User: A tryptophan on a helix marks this site on a DRBM domain-containing protein from Auriculariales, the target for a nanobody.

Target sequence: MSALDHWVMTLNNYFQTPGRRSTNELQWTETLAGATWTATVEVERVGSFRGTGASRKAAREMAAQAAYTWLTTDRRPA

Starting nanobody: QVQLQESGGGLVQAGGSLRLSCAASGYPISRLSVGWYRQAPGKEREFVAAIDRRGKTLYADSVKGRFTISRDNAKNTVYLQMNSLKPEDTAVYYCAAKEGAGSLDFYWGQGTQVTVSS

Advisor: All structures and outcomes here are computed, with changes in binding inferred from modelled interfaces rather than measured. Numbering runs sequentially along each chain, not by an antibody scheme. Each mutant is compared with the parent, the best design so far.

User: What happens with L58F in CDR2, plus G102L and L104A in CDR3?

Advisor: The mutant underperforms the starting nanobody in silico, so the edits are dropped. Neither can be placed reliably on the target, leaving no contacts to explain the difference.

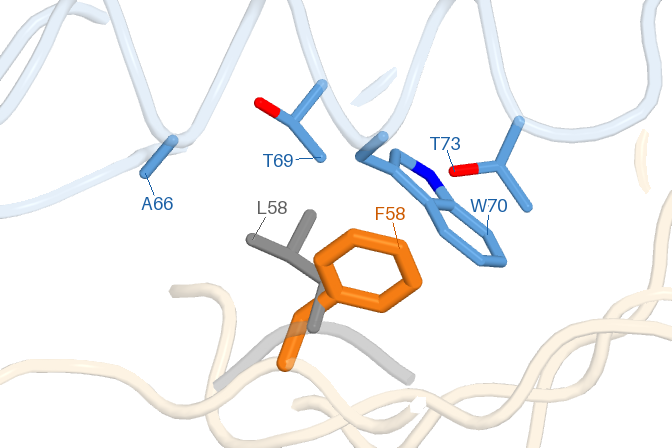
L58F near target Ala66, Thr69 and Trp70, with the old side chain gray, the new one orange and target residues blue. The close-ups each come from a single predicted structure, whose polar contacts are dashed; only those that persist from model to model count as bonds in the text.

User: And S103P, in CDR3?

Advisor: It far outperforms the parent in silico and takes its place. A credible pose emerges, with Pro103 resting against target Asn24. Proline restricts the backbone more than serine does, so it may hold CDR3 in a shape that fits.

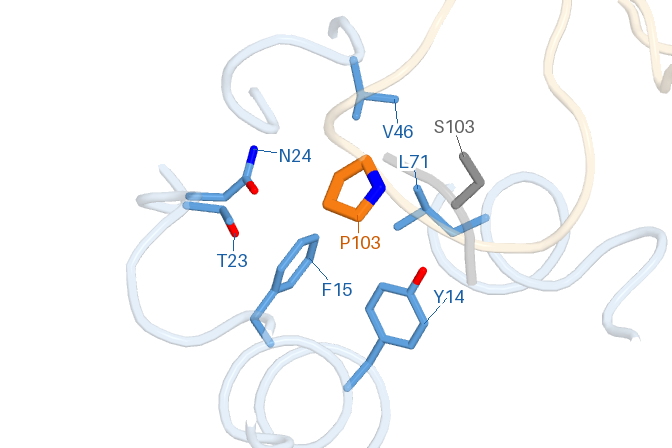
S103P near target Tyr14, Phe15 and Asn24, with the old binder superimposed on the new pose.

User: What about V34I in CDR1 with F106L in CDR3?

Advisor: This pair outperforms the parent in silico, and both edits carry forward. Position 34 only grazes target Trp70 either way. Phe106 lies against target Val46 and Trp70, whereas Leu106 keeps just Val46. The smaller hydrophobic side chain may fit more easily, though this mutant cannot separate the edits.

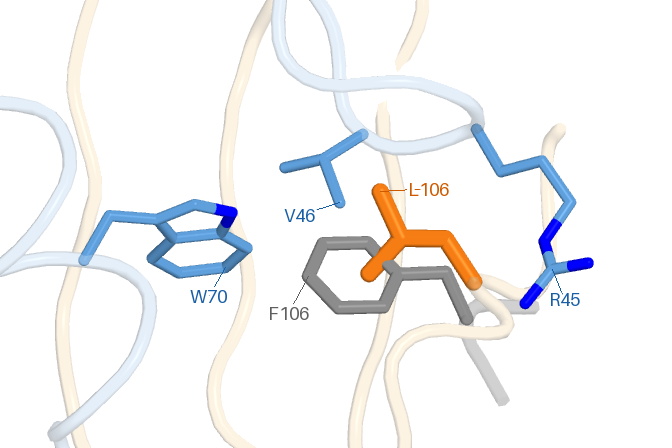
F106L beside target Arg45, Val46 and Trp70.

User: How does K56N in CDR2 fare with E99L and G100R in CDR3?

Advisor: About level in silico, so the parent stays. Positions 56 and 99 make no lasting contact before or after. Gly100 brushes target Thr73 and Asp74, and Arg100 only Asp74. Binder Asp61 gains a hydrogen bond to target Thr52, and Pro103 meets target Leu71, without net benefit.

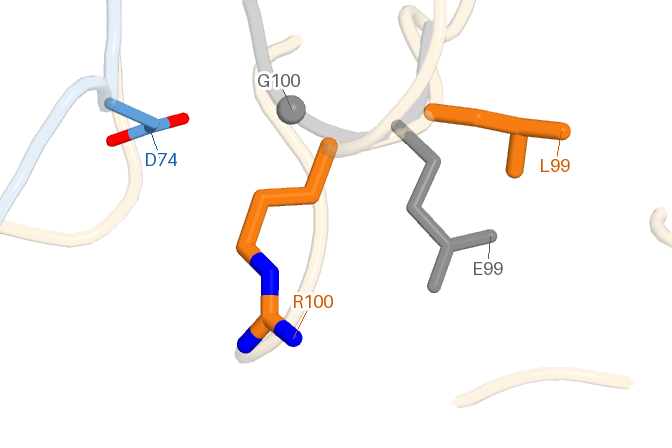
G100R and E99L with target Asp74.

User: Suppose the edits are G35S in CDR1 and A101P in CDR3?

Advisor: That mutant underperforms badly in silico and has no dependable pose. In the parent, Gly35 skims target Trp70, while Ala101 sits against target Thr72 and Arg75. Serine might crowd the tryptophan, or proline might distort the loop.

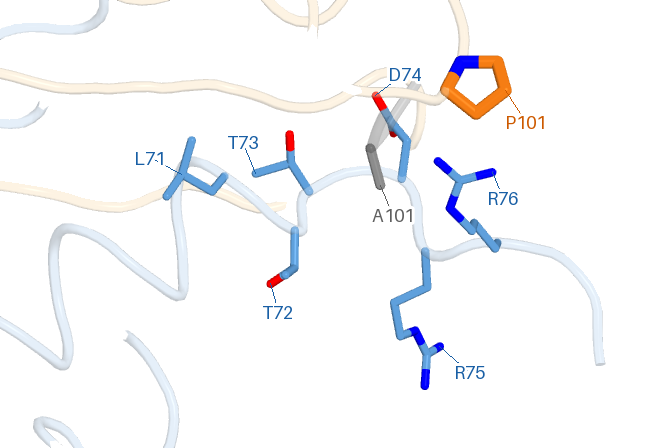
A101P overlaid on the parent's pose, near target Thr72 and Arg75.

User: What do A101S, G102R and L104Y do to CDR3?

Advisor: They roughly match the parent in silico and are not kept. Ser101 loses alanine's packing and only grazes target Arg75, and Arg102 gives up glycine's faint touch on target Tyr14. Position 104 moves from target Val46 to Phe15 and Arg45, so the aromatic ring's new contacts may offset the losses.

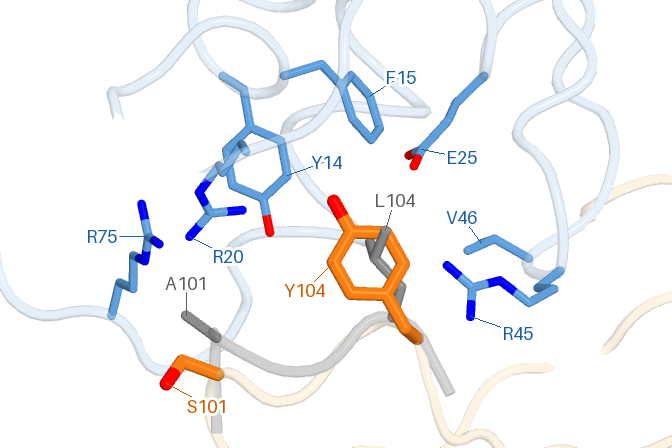
L104Y and A101S with target Phe15, Arg45, Val46 and Arg75.

User: And L106G?

Advisor: In silico, it underperforms by a wide margin. Glycine removes the side chain that covers target Val46, and the pose becomes uncertain. Lost hydrophobic contact is a likely cause, perhaps along with a looser backbone.

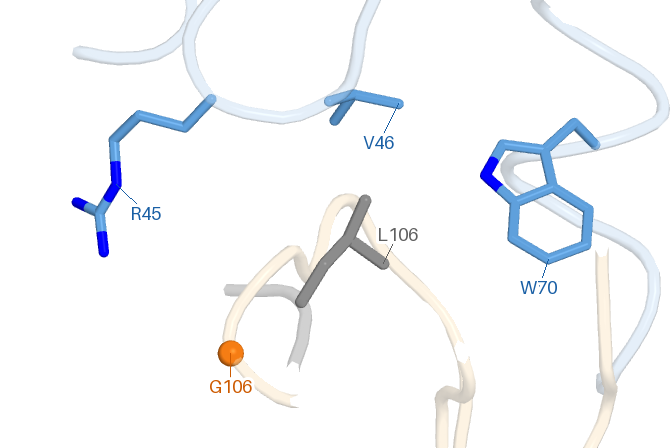
L106G beside target Arg45, Val46 and Trp70.

User: What does G100R do alone?

Advisor: It performs much like the parent in silico and is set aside. Glycine's light contact with target Thr73 and Asp74 disappears, and arginine finds no stable partner. A positive charge near that aspartate appears insufficient by itself.

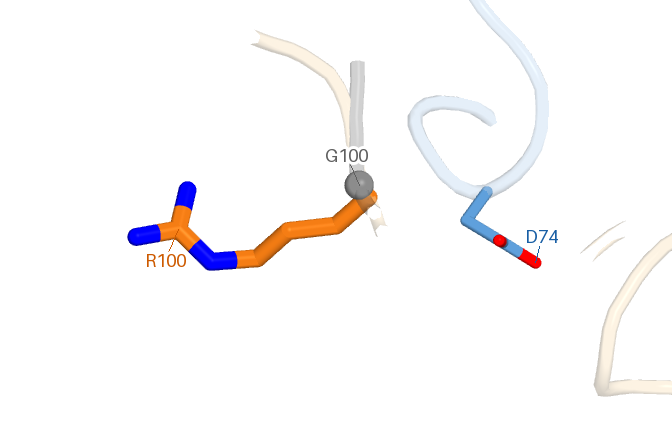
G100R with target Asp74.

User: How about G100R together with L32F in CDR1 and L58M in CDR2?

Advisor: The combination outperforms in silico and becomes the parent. Met58 retains leucine's contacts with target Thr69 and Trp70 and adds Ala66, plausibly because its flexible, unbranched chain follows the helix. Arg100 now lies against target Asp74 and Arg76, despite the latter's like charge, while Phe32 loses leucine's slight touch on Asp74. Elsewhere, binder Asp52 meets target Asp74, and Leu104 reaches target Tyr14. No single edit can take the credit.

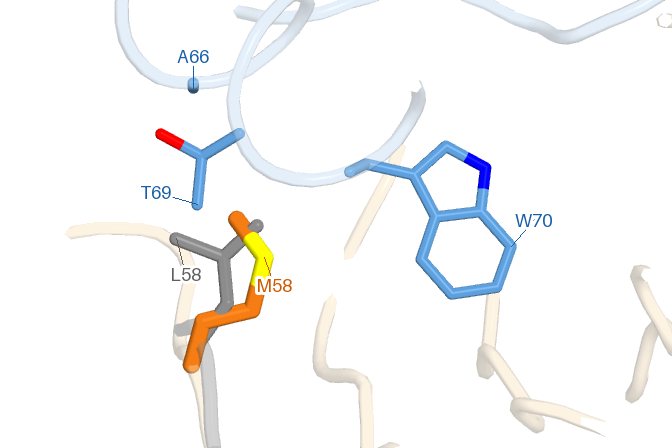
L58M beside target Ala66, Thr69 and Trp70.

User: What comes of S33L in CDR1, with M58I and L106N?

Advisor: They greatly underperform in silico, leaving no trustworthy pose. The parent's Ser33 touches target Trp70 and hydrogen-bonds to Thr73 and Asp74, bonds a leucine side chain cannot make. Ile58 adds branching where methionine lines the target helix, and Asn106 puts a polar group where leucine meets target Val46. Any of these could contribute.

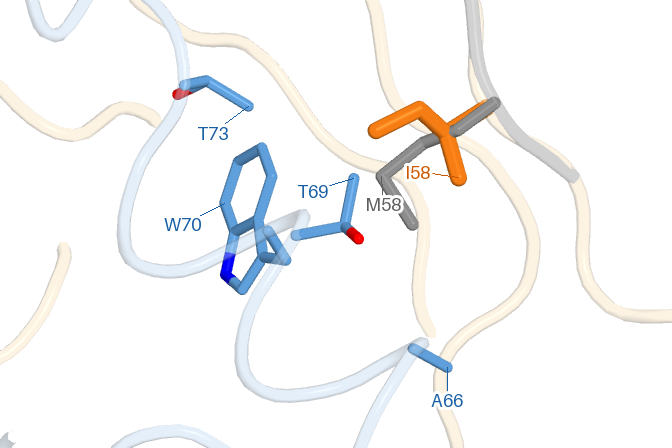
M58I overlaid on the parent's pose, near target Ala66, Thr69 and Trp70.

User: What if L106F restores the original phenylalanine?

Advisor: The reversal underperforms sharply in silico. Phe106 keeps target Val46 and adds Trp70, and binder Asp52 gains target Thr73, but Arg100 loses target Arg76. The larger ring may shift the interface unfavorably despite touching more. This supports a role for F106L in the earlier gain.

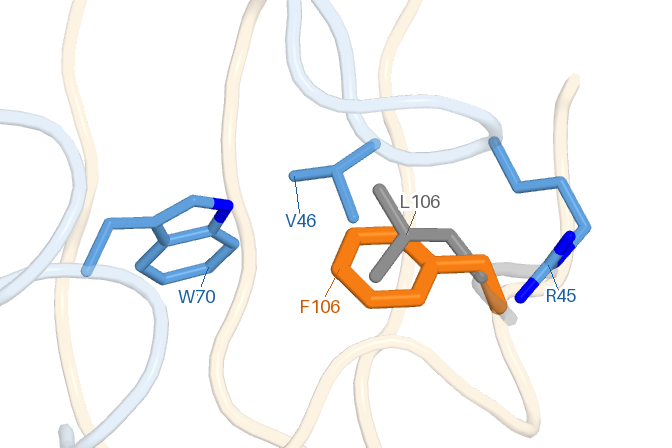
L106F beside target Arg45, Val46 and Trp70.

User: And S33Y, combined with K98M and D105Y in CDR3?

Advisor: This mutant heavily underperforms in silico and cannot be positioned with confidence. In the parent, Lys98 lies along target Trp70 and Leu71 and hydrogen-bonds to Thr73, while Asp105 forms a salt bridge with target Arg45. Removing both charges and enlarging the hydrogen-bonding Ser33 probably disrupts several polar anchors together.

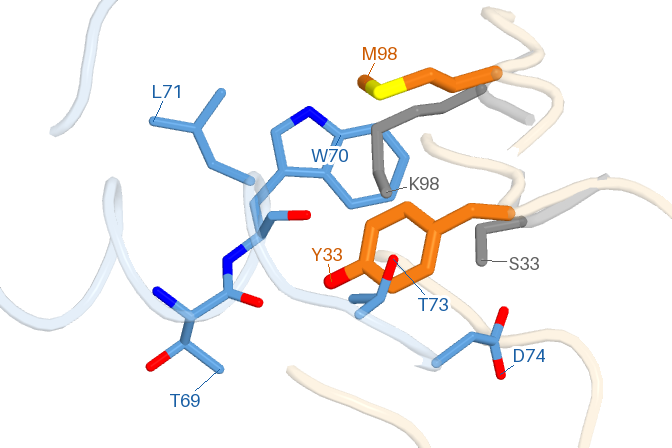
K98M and S33Y overlaid on the parent's pose, near target Trp70, Thr73 and Asp74.

User: How do A50Y and R53L in CDR2 fare with L104I?

Advisor: They underperform severely in silico, with the pose unresolved. Tyrosine may be too large where Ala50 meets target Trp70, and leucine cannot reproduce Arg53's salt bridge to target Asp74. Isoleucine also reshapes the side chain that contacts target Tyr14 and Phe15, so the cause is ambiguous.

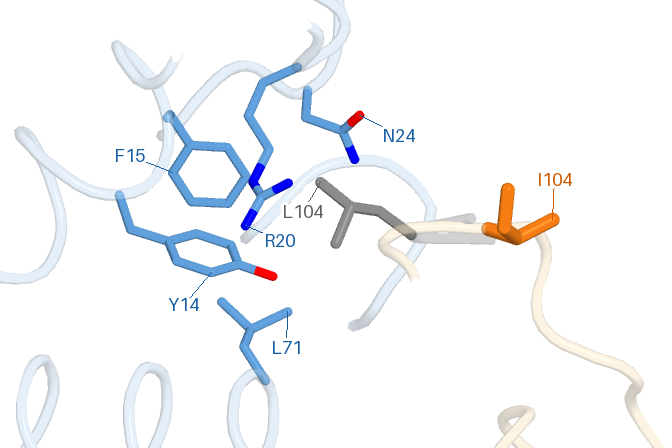
L104I overlaid on the parent's pose, near target Tyr14 and Phe15.

User: What about D52E in CDR2, with L104P and L106P?

Advisor: In silico, the mutant underperforms. Glu52 adds target Thr73 but remains near the like-charged Asp74. Pro106 preserves contact with target Val46, whereas Pro104 trades packing against target Tyr14 and Phe15 for glancing contacts. Binder Tyr37 gains target Phe49 and Trp70 but loses its hydrogen bond to the Val46 backbone, and binder Ser33 leaves Trp70. The prolines may be reseating the nanobody.

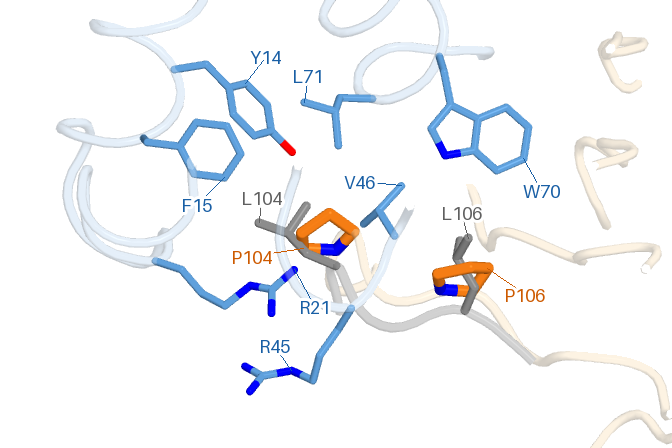
L104P and L106P with target Tyr14, Phe15 and Val46.

User: What is the result of D52Q, R100H and D105E?

Advisor: The set far underperforms the parent in silico. Gln52 removes the like-charge pairing with target Asp74 and adds Thr73, but His100 keeps only Asp74, losing target Arg76. Glu105 loses the salt bridge to target Arg45, and Leu104 parts from target Tyr14 and Phe15. Since glutamate retains the charge, length may matter at 105.

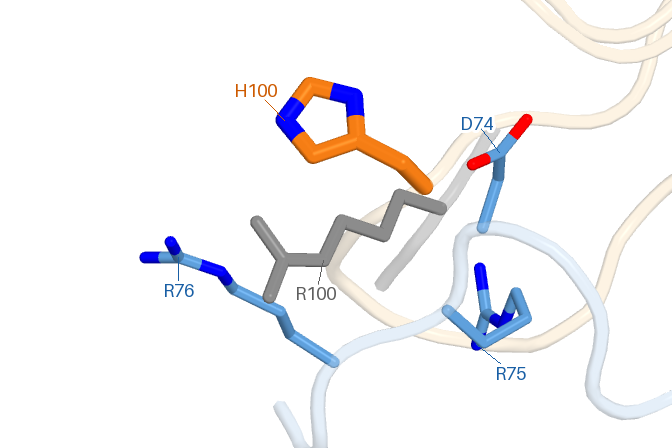
R100H beside target Asp74, Arg75 and Arg76.

User: And S33N, with R53K and R54K in CDR2?

Advisor: These underperform markedly in silico. Asn33 still touches target Trp70 and hydrogen-bonds to Asp74, but loses the bond to Thr73. Lys53 keeps the salt bridge to Asp74 without the backbone hydrogen bond, and Lys54 loses a faint contact there. Binder Asp52 and Arg100 let go of target Asp74 and Arg76, respectively. A new backbone bond between Gly102 and target Leu71 does not compensate, suggesting that this polar network needs precise geometry.

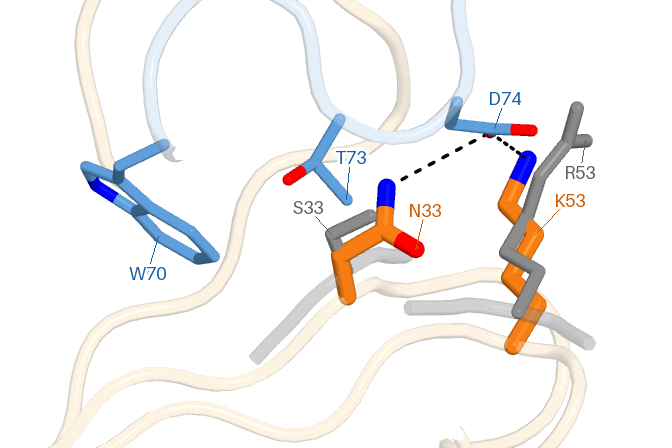
S33N and R53K with target Trp70, Thr73 and Asp74.

User: What happens with D52Y, K98Y and L104V?

Advisor: The mutant strongly underperforms in silico, and no reliable pose remains. Tyrosines may crowd the places where Asp52 meets target Asp74 and Lys98 bonds to target Thr73. Valine may also fall short of target Tyr14 and Phe15, which leucine reaches.

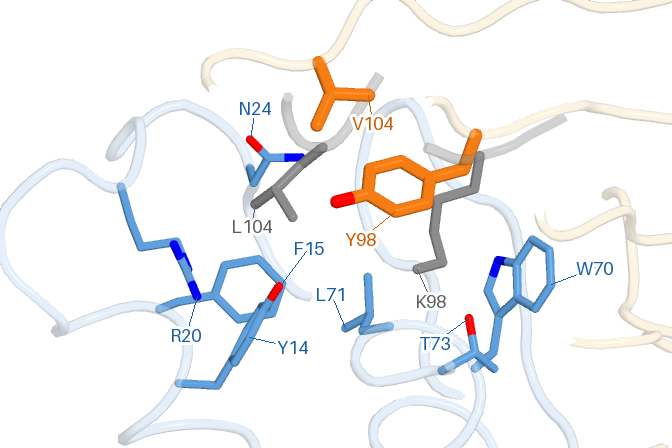
L104V and K98Y overlaid on the parent's pose, near target Tyr14, Phe15, Trp70 and Thr73.

User: Which design comes out best overall?

Advisor: The current parent, carrying L32F, V34I, L58M, G100R, S103P and F106L. It far outperforms the start in silico, and its interface is confidently predicted.

Its sequence: QVQLQESGGGLVQAGGSLRLSCAASGYPISRFSIGWYRQAPGKEREFVAAIDRRGKTMYADSVKGRFTISRDNAKNTVYLQMNSLKPEDTAVYYCAAKERAGPLDLYWGQGTQVTVSS

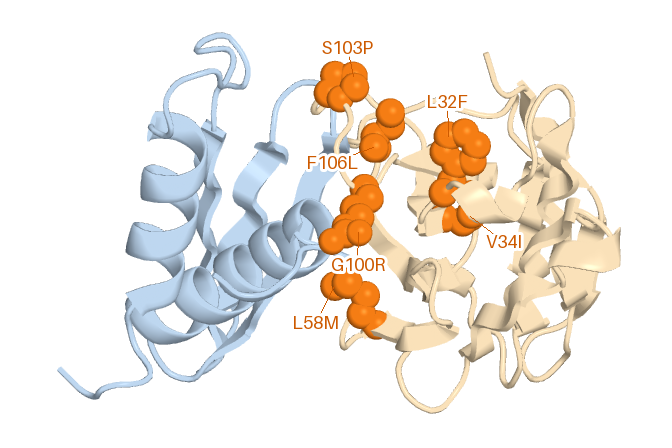
The whole final complex, with the target pale blue, the binder pale orange and side chains that differ from the start as orange spheres.

User: So what does this target want from a binder?

Advisor: The predictions favor surrounding target Trp70 with small Ser33 and Ala50, long, flexible Met58 and Lys98, and the framework aromatics Tyr37 and Phe47. Binder Arg45 and Phe47 also pair their backbones with the target strand at Ser48.

In CDR3, they favor proline at 103 and a medium hydrophobic side chain at 106, where leucine against target Val46 far outperforms both glycine and phenylalanine. Those preferences rest on single edits. Leu104 covers target Tyr14 and Phe15, although tyrosine may be tolerated there.

The modelled polar anchors are hydrogen bonds from Ser33 and Lys98 to target Thr73, and salt bridges from Arg53, Asp105 and Glu46 to target Asp74, Arg45 and Arg50, respectively. On the less certain evidence of combined edits, the predictions favor avoiding bulk at binder positions 33, 50 and 52, proline at 101 or 104, and even charge-preserving swaps at 53 and 105.